Target, an Lcl C-terminal domain-containing protein from Alphaproteobacteria: MTGFRATFLAGLMTVTAFLATPALAQGTTHMARDHLVIDLRFGIEWLRCTVGQVWNGTTCVGDVVRLDHEQIAIAISQAGEQLGEGWRLPTLDELEGLLCKHCEKLSYSRPRAMIDSDIFPETVSEPYWTGQQNGLSRRHYFSVNFFNGWTYGRFLPTQPLAVRLVRDRK

Starting minibinder: LVEEVREKLKTADLTPEQRRRAEEFIEEAKEEGDEKGLRQLAKILGSKNASRRVDWFLRLRAAAKAR

Predicted structure:
Amino acid sequence: MTGFRATFLAGLMTVTAFLATPALAQGTTHMARDHLVIDLRFGIEWLRCTVGQVWNGTTCVGDVVRLDHEQIAIAISQAGEQLGEGWRLPTLDELEGLLCKHCEKLSYSRPRAMIDSDIFPETVSEPYWTGQQNGLSRRHYFSVNFFNGWTYGRFLPTQPLAVRLVRDRK
Amino acid sequence: LVEEVREKLKTADLTPEQRRRAEEFIEEAKEEGDEKGLRQLAKILGSKNASRRVDWFLRLRAAAKAR
């Protein structure tokens, strides 16, 4: 009596193949396409480079420009003229969706940003603006700090911070 | 409008390279009738961090044209 329904060996190999495939699919929500990153989770697309930088075909080049909210309105208008309409600041949830706590390599001298740098190269490890007002303190807006992954809700809109623009798809 | 932007360019705190590239933009914008681009440049030239903002403005336009 081979005992256990001799099909176990064939079924086991088939089951193993199935289990390995579905469990790994969640890591592919961001798809870089030249100067854009498609974000399938939120149905949006990101400008790949931080404002102040430009995609050169390989990476983001140029200095990051820190902007207050008044200056961000100008940057959005510039992006609209050059790259098509619809650019805006991200929501808190959208920007937090870019955090990758296991992607950084920290050192005492040069901490890396907590983001996938293959997808978003040259991201600075600093606070980035959201367009989301703090409902508990209406003069303030939320930001996400890519140095430590923390959300901060008490910057005034006059504070210059780094910016990554987003727009709705289609 | 072109003259207004050039006057602002004379007093802006820019490197010689940035000034040269801004002049090239102004000539192209004049030929293309790009009044919005000229107004955007004027706002940048009169603002804080004009040097770095001019760099991004000009680089973004060049990248858009290469598409």

All structures and binding effects here are computed predictions, not experimental measurements.

## Variant 1

With leucine in place of Arg53, the predicted binding outlook against the starting design is positive. On binder helix 4, arginine lies against target Gln71, whereas leucine meets target Leu67 and its backbone hydrogen-bonds to Gln78. Binder Ile44, Lys48 and Arg52 also gain contacts. A compact nonpolar side chain probably suits this hydrophobic patch. This variant becomes the reference, the best design so far, on which further substitutions are made.

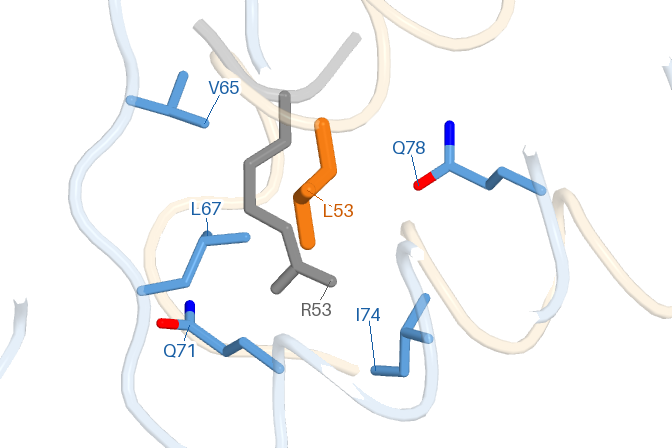
Leucine (orange) in place of Arg53 (gray), with target residues including Leu67, Gln71 and Gln78 in blue. Only one of the repeated predictions is pictured each time, with dashes for its possible hydrogen bonds; the text follows the consensus of the predictions, so the two can differ.

## Variant 2

Versus the reference, the variant with phenylalanine in place of Leu60 is predicted to bind about equally well. The ring, on helix 4, keeps leucine's contacts with target Val54 and Gln82 and adds Leu47, Gln78, Ala79 and Leu83, while binder Arg59 leaves Val54. The wider contact brings no evident gain, so Leu60 stays.

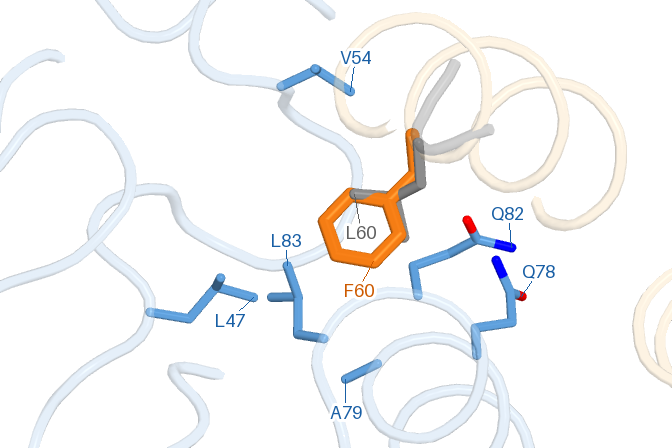
Phenylalanine in place of Leu60, with target Leu47, Val54, Gln82 and Leu83.

## Variant 3

Histidine in place of Gln40, methionine in place of Leu53 and leucine in place of Phe57 are together predicted to be affinity-neutral. On helix 3, His40 touches target Ser77 and Glu81 but lacks glutamine's hydrogen bond to Ser77. On helix 4, Met53 shifts from target Leu67 to Val65, Ile74 and Ala75, and Leu57 keeps the contact with target Gln78. Gains and losses may cancel, and none is kept.

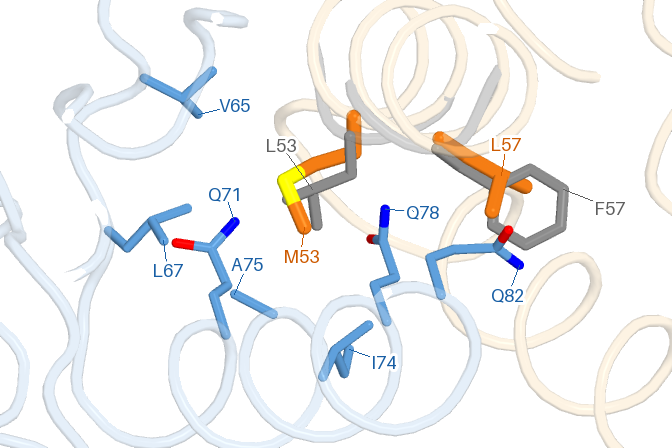
Methionine in place of Leu53 and leucine in place of Phe57, with target Val65, Leu67, Ile74 and Gln78.

## Variant 4

For leucine in place of Ala64, the computed binding outlook is positive. Near the end of helix 4, alanine only grazes target Gln82, while leucine is long enough to rest against it. Binder Phe57 also reaches Gln82, and binder Lys43 and Arg59 gain hydrogen bonds to target Ser77 and the Gly52 backbone, respectively, so the benefit may be partly indirect. Leu64 joins the reference.

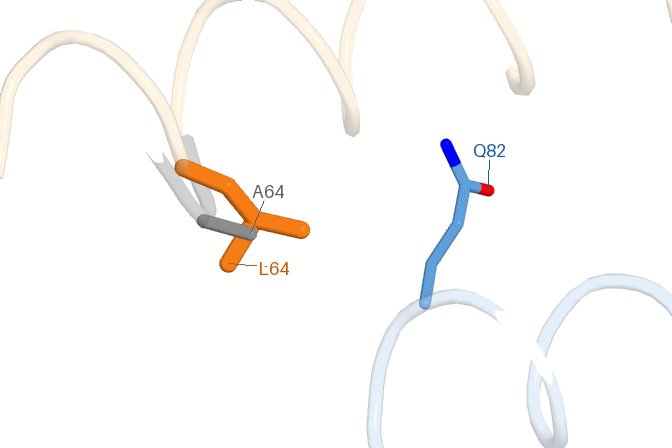
Leucine in place of Ala64, with target Gln82.

## Variant 5

With methionine in place of Phe57 and glycine in place of Leu60, the variant is predicted to be a weaker binder than the reference. Met57 still meets target Gln78 but loses the ring's packing against Gln82. Gly60 gives up nearly all of leucine's contact with target Val54, Gln82 and Leu83. Lost packing and glycine's poor helix propensity are plausible causes, though neither substitution is isolated. Both are dropped.

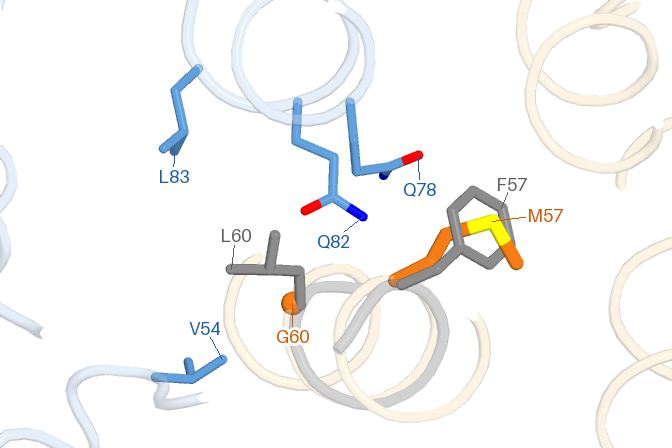
Methionine in place of Phe57 and glycine in place of Leu60, with target Val54, Gln78, Gln82 and Leu83.

## Variant 6

Methionine in place of Leu53, now alone, is predicted to be affinity-reducing. Methionine keeps target Ile74 but trades Leu67 for Ala75, and binder Arg59 loses its hydrogen bond to target Gly52. Leucine may fit better than the more flexible chain, which suggests that the other substitutions in variant 3 compensate. Leu53 stays.

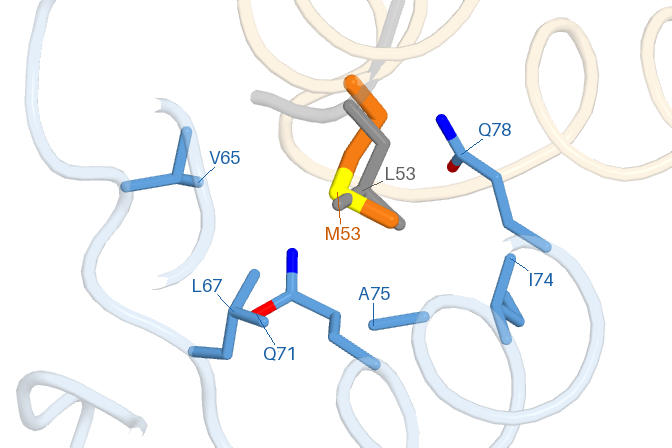
Methionine in place of Leu53, with target Leu67, Ile74 and Ala75.

## Variant 7

For methionine in place of Gln40, the modelled binding outlook is positive. Both side chains lie along Ser77, Gln78 and Glu81 of the target helix, but only glutamine hydrogen-bonds to Ser77. Covering the carbon portions of these polar residues may be worth more than an exposed hydrogen bond. Met40 is carried forward.

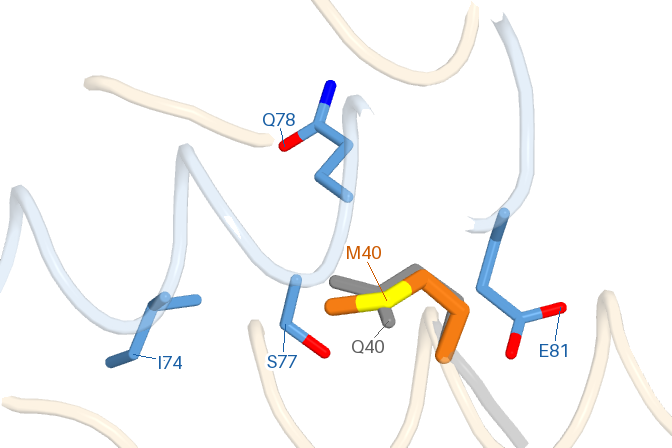
Methionine in place of Gln40, with target Ser77, Gln78 and Glu81.

## Variant 8

Versus the reference, the variant with arginine in place of Lys36 and isoleucine in place of Leu60 is predicted to be the stronger binder. On helix 3, Arg36 leans on target Glu81, which lysine scarcely reaches. Ile60 holds target Gln82 and Leu83 but releases Val54. Binder Arg61 gains a salt bridge to Glu81 and binder Trp56 meets target Gln53, while binder Leu64 leaves Gln82. Either substitution could be responsible, and both are kept.

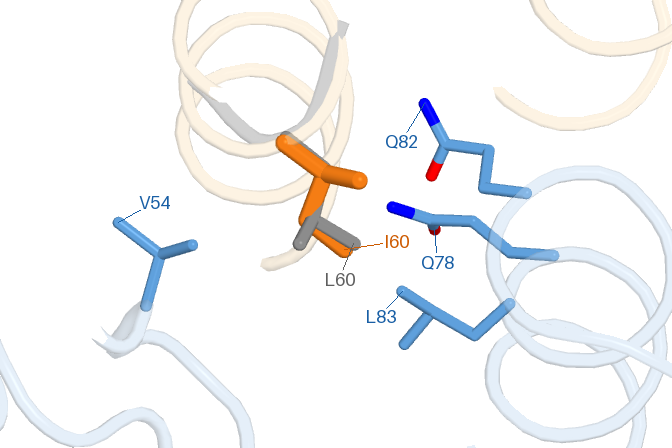
Isoleucine in place of Leu60, with target Val54, Gln82 and Leu83.

## Variant 9

Phenylalanine in place of Lys48 is predicted to be strongly affinity-reducing. In the loop between helices 3 and 4, the Lys48 backbone hydrogen-bonds to target Gln71, which phenylalanine merely brushes. The binder's Arg59 hydrogen bond and Arg61 salt bridge also disappear. Since the bond to Gln71 uses the backbone, the ring may be shifting the loop or the docking. Lys48 stays.

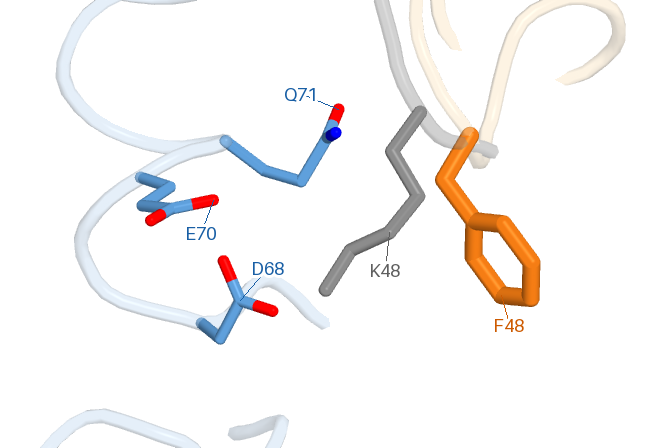
Phenylalanine in place of Lys48, with target Asp68, Glu70 and Gln71.

## Variant 10

With lysine in place of Arg20, serine in place of Gly46 and glutamate in place of Arg61, the predicted binding outlook is negative. Positions 20 (helix 2) and 46 (helix 3) have no lasting target contact before or after. On helix 4, Glu61 exchanges the salt bridge to target Glu81 for a hydrogen bond to Gln82. Placing an acid near an acid is a plausible cause, though effects on the binder's fold cannot be excluded. The reference stands.

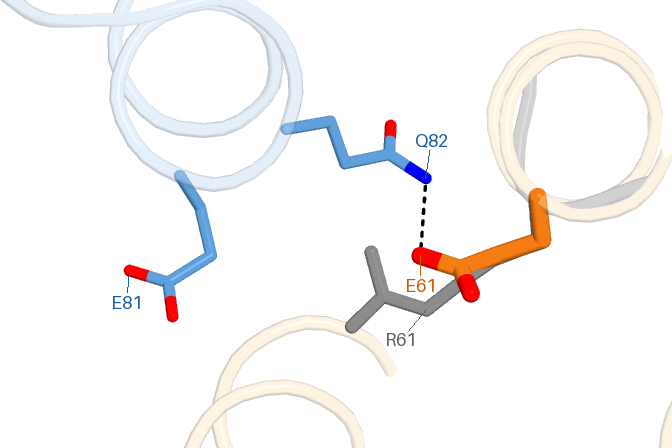
Glutamate in place of Arg61, with target Glu81 and Gln82.

## Variant 11

With lysine in place of Glu27, the variant is expected to bind about as well as the reference. Neither side chain engages the target consistently from helix 2, which probably explains why this charge reversal is tolerated. Glu27 stays.

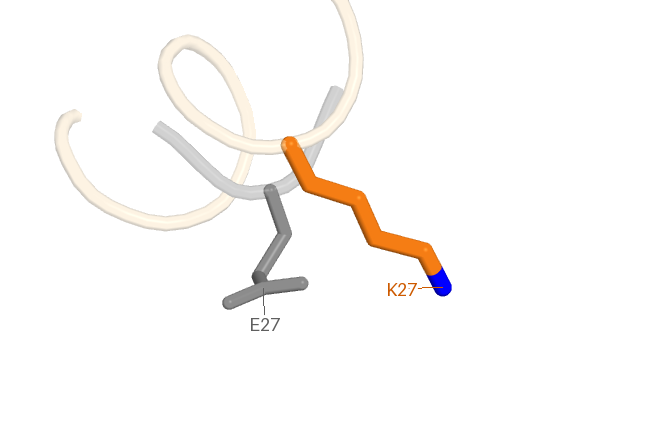
Lysine in place of Glu27, with no target residue near enough to draw.

## Variant 12

Glutamine in place of Ile44 is computed to be strongly affinity-reducing. From helix 3, both press against target Gln78, and glutamine adds a hydrogen bond to it. Binder Lys48 gains a salt bridge to target Asp68, but binder Arg59 loses target Gly52 and Gly62, and the Arg61 salt bridge breaks. Stripping water from an amide here may cost more than its hydrogen bond repays. Ile44 stays.

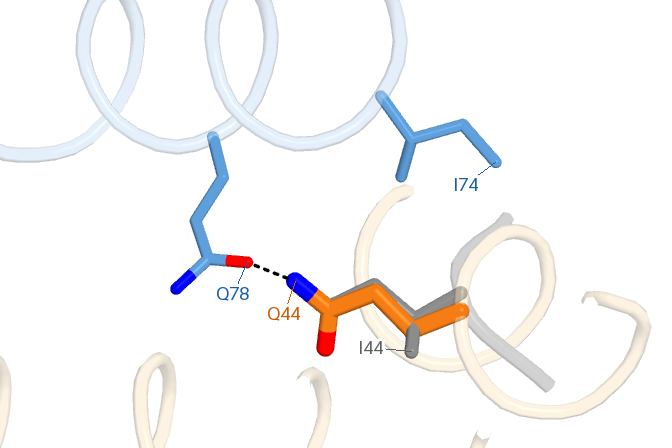
Glutamine in place of Ile44, with target Ile74 and Gln78.

## Variant 13

For arginine in place of Met40, the predicted binding outlook is strongly negative. Arginine covers the same target residues, adding a hydrogen bond to Ser77 and a salt bridge to Glu81. However, binder Lys43 and Arg61 lose their own bonds to those partners, so arginine seems to compete for groups already satisfied. Met40 stays.

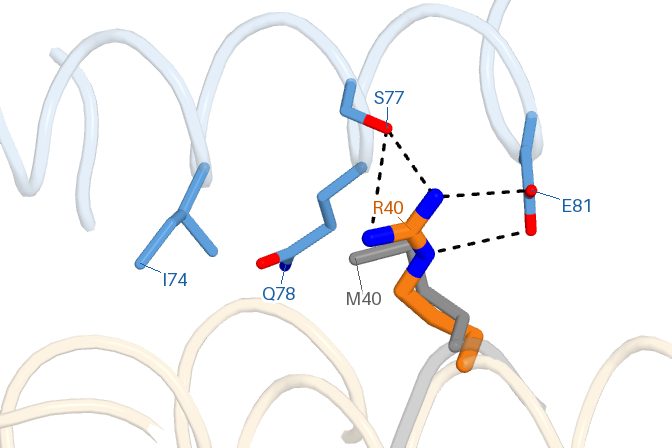
Arginine in place of Met40, with target Ser77, Gln78 and Glu81.

## Variant 14

With lysine in place of Arg19, lysine in place of Arg36 and alanine in place of Asn49, the variant is predicted to bind more strongly than the reference. Position 19, on helix 2, makes no persistent contact, and position 36 keeps touching target Glu81. In the loop, Ala49 swaps a backbone hydrogen bond to target Gln71 for packing against Gln71 and Ile74. That nonpolar contact may help, but its share is unresolved. All three enter the reference.

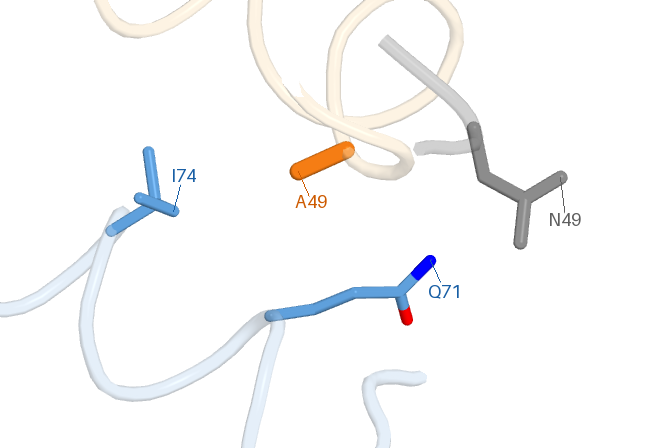
Alanine in place of Asn49, with target Gln71 and Ile74.

## Variant 15

Leucine in place of Ile44, tryptophan in place of Phe57 and histidine in place of Arg59 are together predicted to be strongly affinity-reducing. Leu44 and Trp57 retain their predecessors' partners. The shorter His59, on helix 4, keeps target Val54 but loses Gly62 and the hydrogen bond to the Gly52 backbone. Binder Lys36, Ser47 and Lys48 also lose contacts, suggesting a broadly disturbed fit. None is kept.

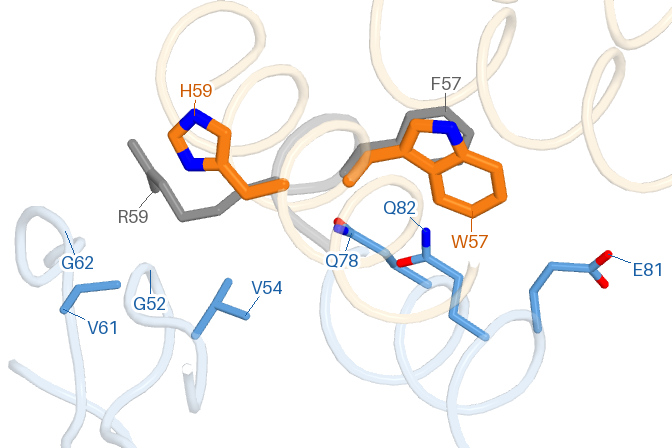
Tryptophan in place of Phe57 and histidine in place of Arg59, with target Gly52, Val54, Gly62, Gln78 and Gln82.

## Variant 16

With arginine in place of both Met40 and Ile60, and glutamine in place of Arg61, the computed binding outlook is negative. Arg40 bonds to target Glu81 but leaves Ser77 and Gln78. Arg60 keeps target Gln82 and Leu83 and adds Val54, bringing charge to a largely nonpolar patch. Gln61 trades the Glu81 salt bridge for a hydrogen bond to Gln82. Any of these could contribute, and the reference stands.

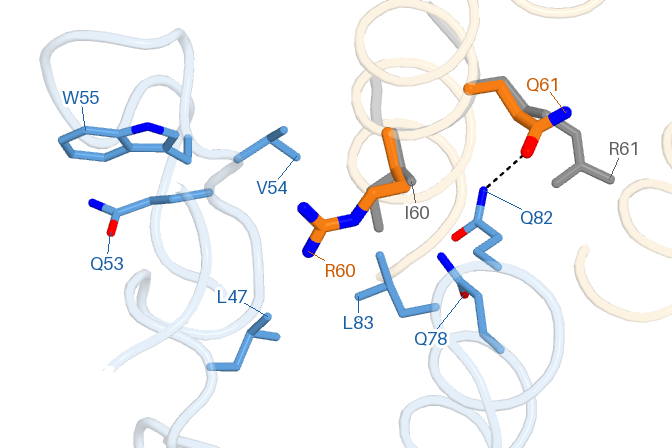
Arginine in place of Ile60 and glutamine in place of Arg61, with target Val54, Gln82 and Leu83.

## Variant 17

Versus the reference, the variant with isoleucine in place of Leu53 and histidine in place of Trp56 is predicted to be a much weaker binder. In the reference, Leu53 sits against target Leu67, Ile74 and Ala75. Trp56, a helical turn away, spans target Val51, Gly52, Gln53, Ala75 and Gln78 and hydrogen-bonds to the Gln53 backbone. The variant cannot be placed reliably on the target, so its contacts are unknown. The pair may remove a central anchor, and neither is kept.

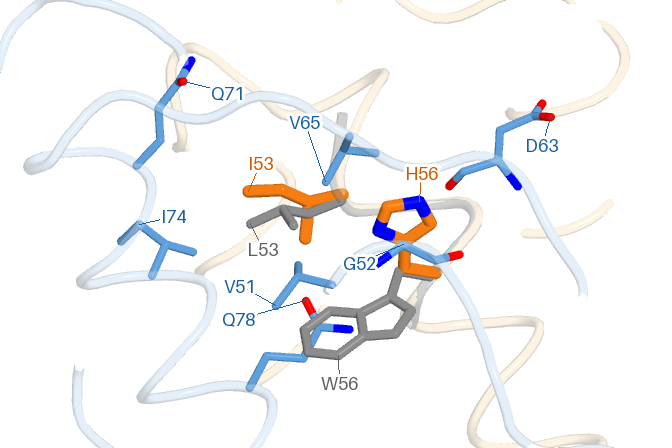
Isoleucine in place of Leu53 and histidine in place of Trp56, laid onto the reference pose, with target Val51, Gly52, Ile74 and Gln78.

## The resulting design

The best design overall is variant 14: LVEEVREKLKTADLTPEQKRRAEEFIEEAKEEGDEKGLRMLAKILGSKAASRLVDWFLRIRAALKAR

It differs from the start by Lys19, Met40, Ala49, Leu53, Ile60 and Leu64. It is predicted to bind far better than the start, and its interface is modelled with confidence.

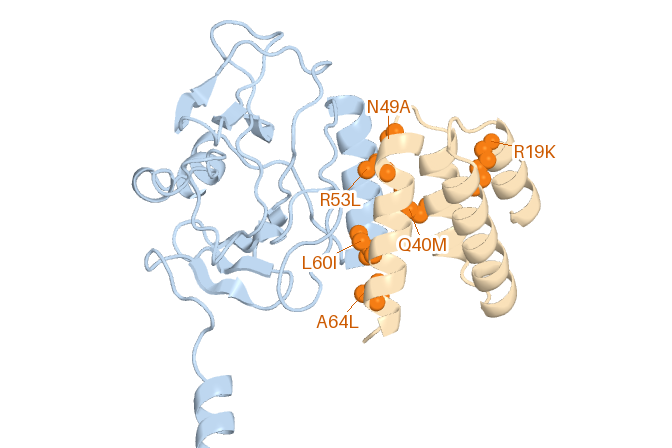
The final complex, with the target pale blue, the binder pale orange and side chains that differ from the start as orange spheres.

## What this target wants

The predictions favor a nonpolar binder face laid along the target helix from Gln71 to Leu83. On binder helix 4, that means leucine at 53, aromatic Trp56 and Phe57 (neither changed alone), and a substantial hydrophobic residue at 60. Leucine at 64 helps when introduced, although its contact does not persist. Binder helix 3 does best with methionine at 40 and isoleucine at 44, and the following loop with Lys48 holding target Gln71 through its backbone, perhaps aided by a small residue at 49.

Around this face, the favored design pairs binder Lys43 with target Ser77, binder Arg59 with the target Gly52 backbone, and binder Arg61 with target Glu81.

The predictions most clearly disfavor arginine at 40, glutamine at 44 and phenylalanine at 48, and less severely methionine at 53. Combined substitutions also caution against shrinking Trp56, putting glycine or arginine at 60, and removing Arg59 or Arg61. A new hydrogen bond or salt bridge appears to be a poor trade when it displaces existing ones or makes the nonpolar face polar.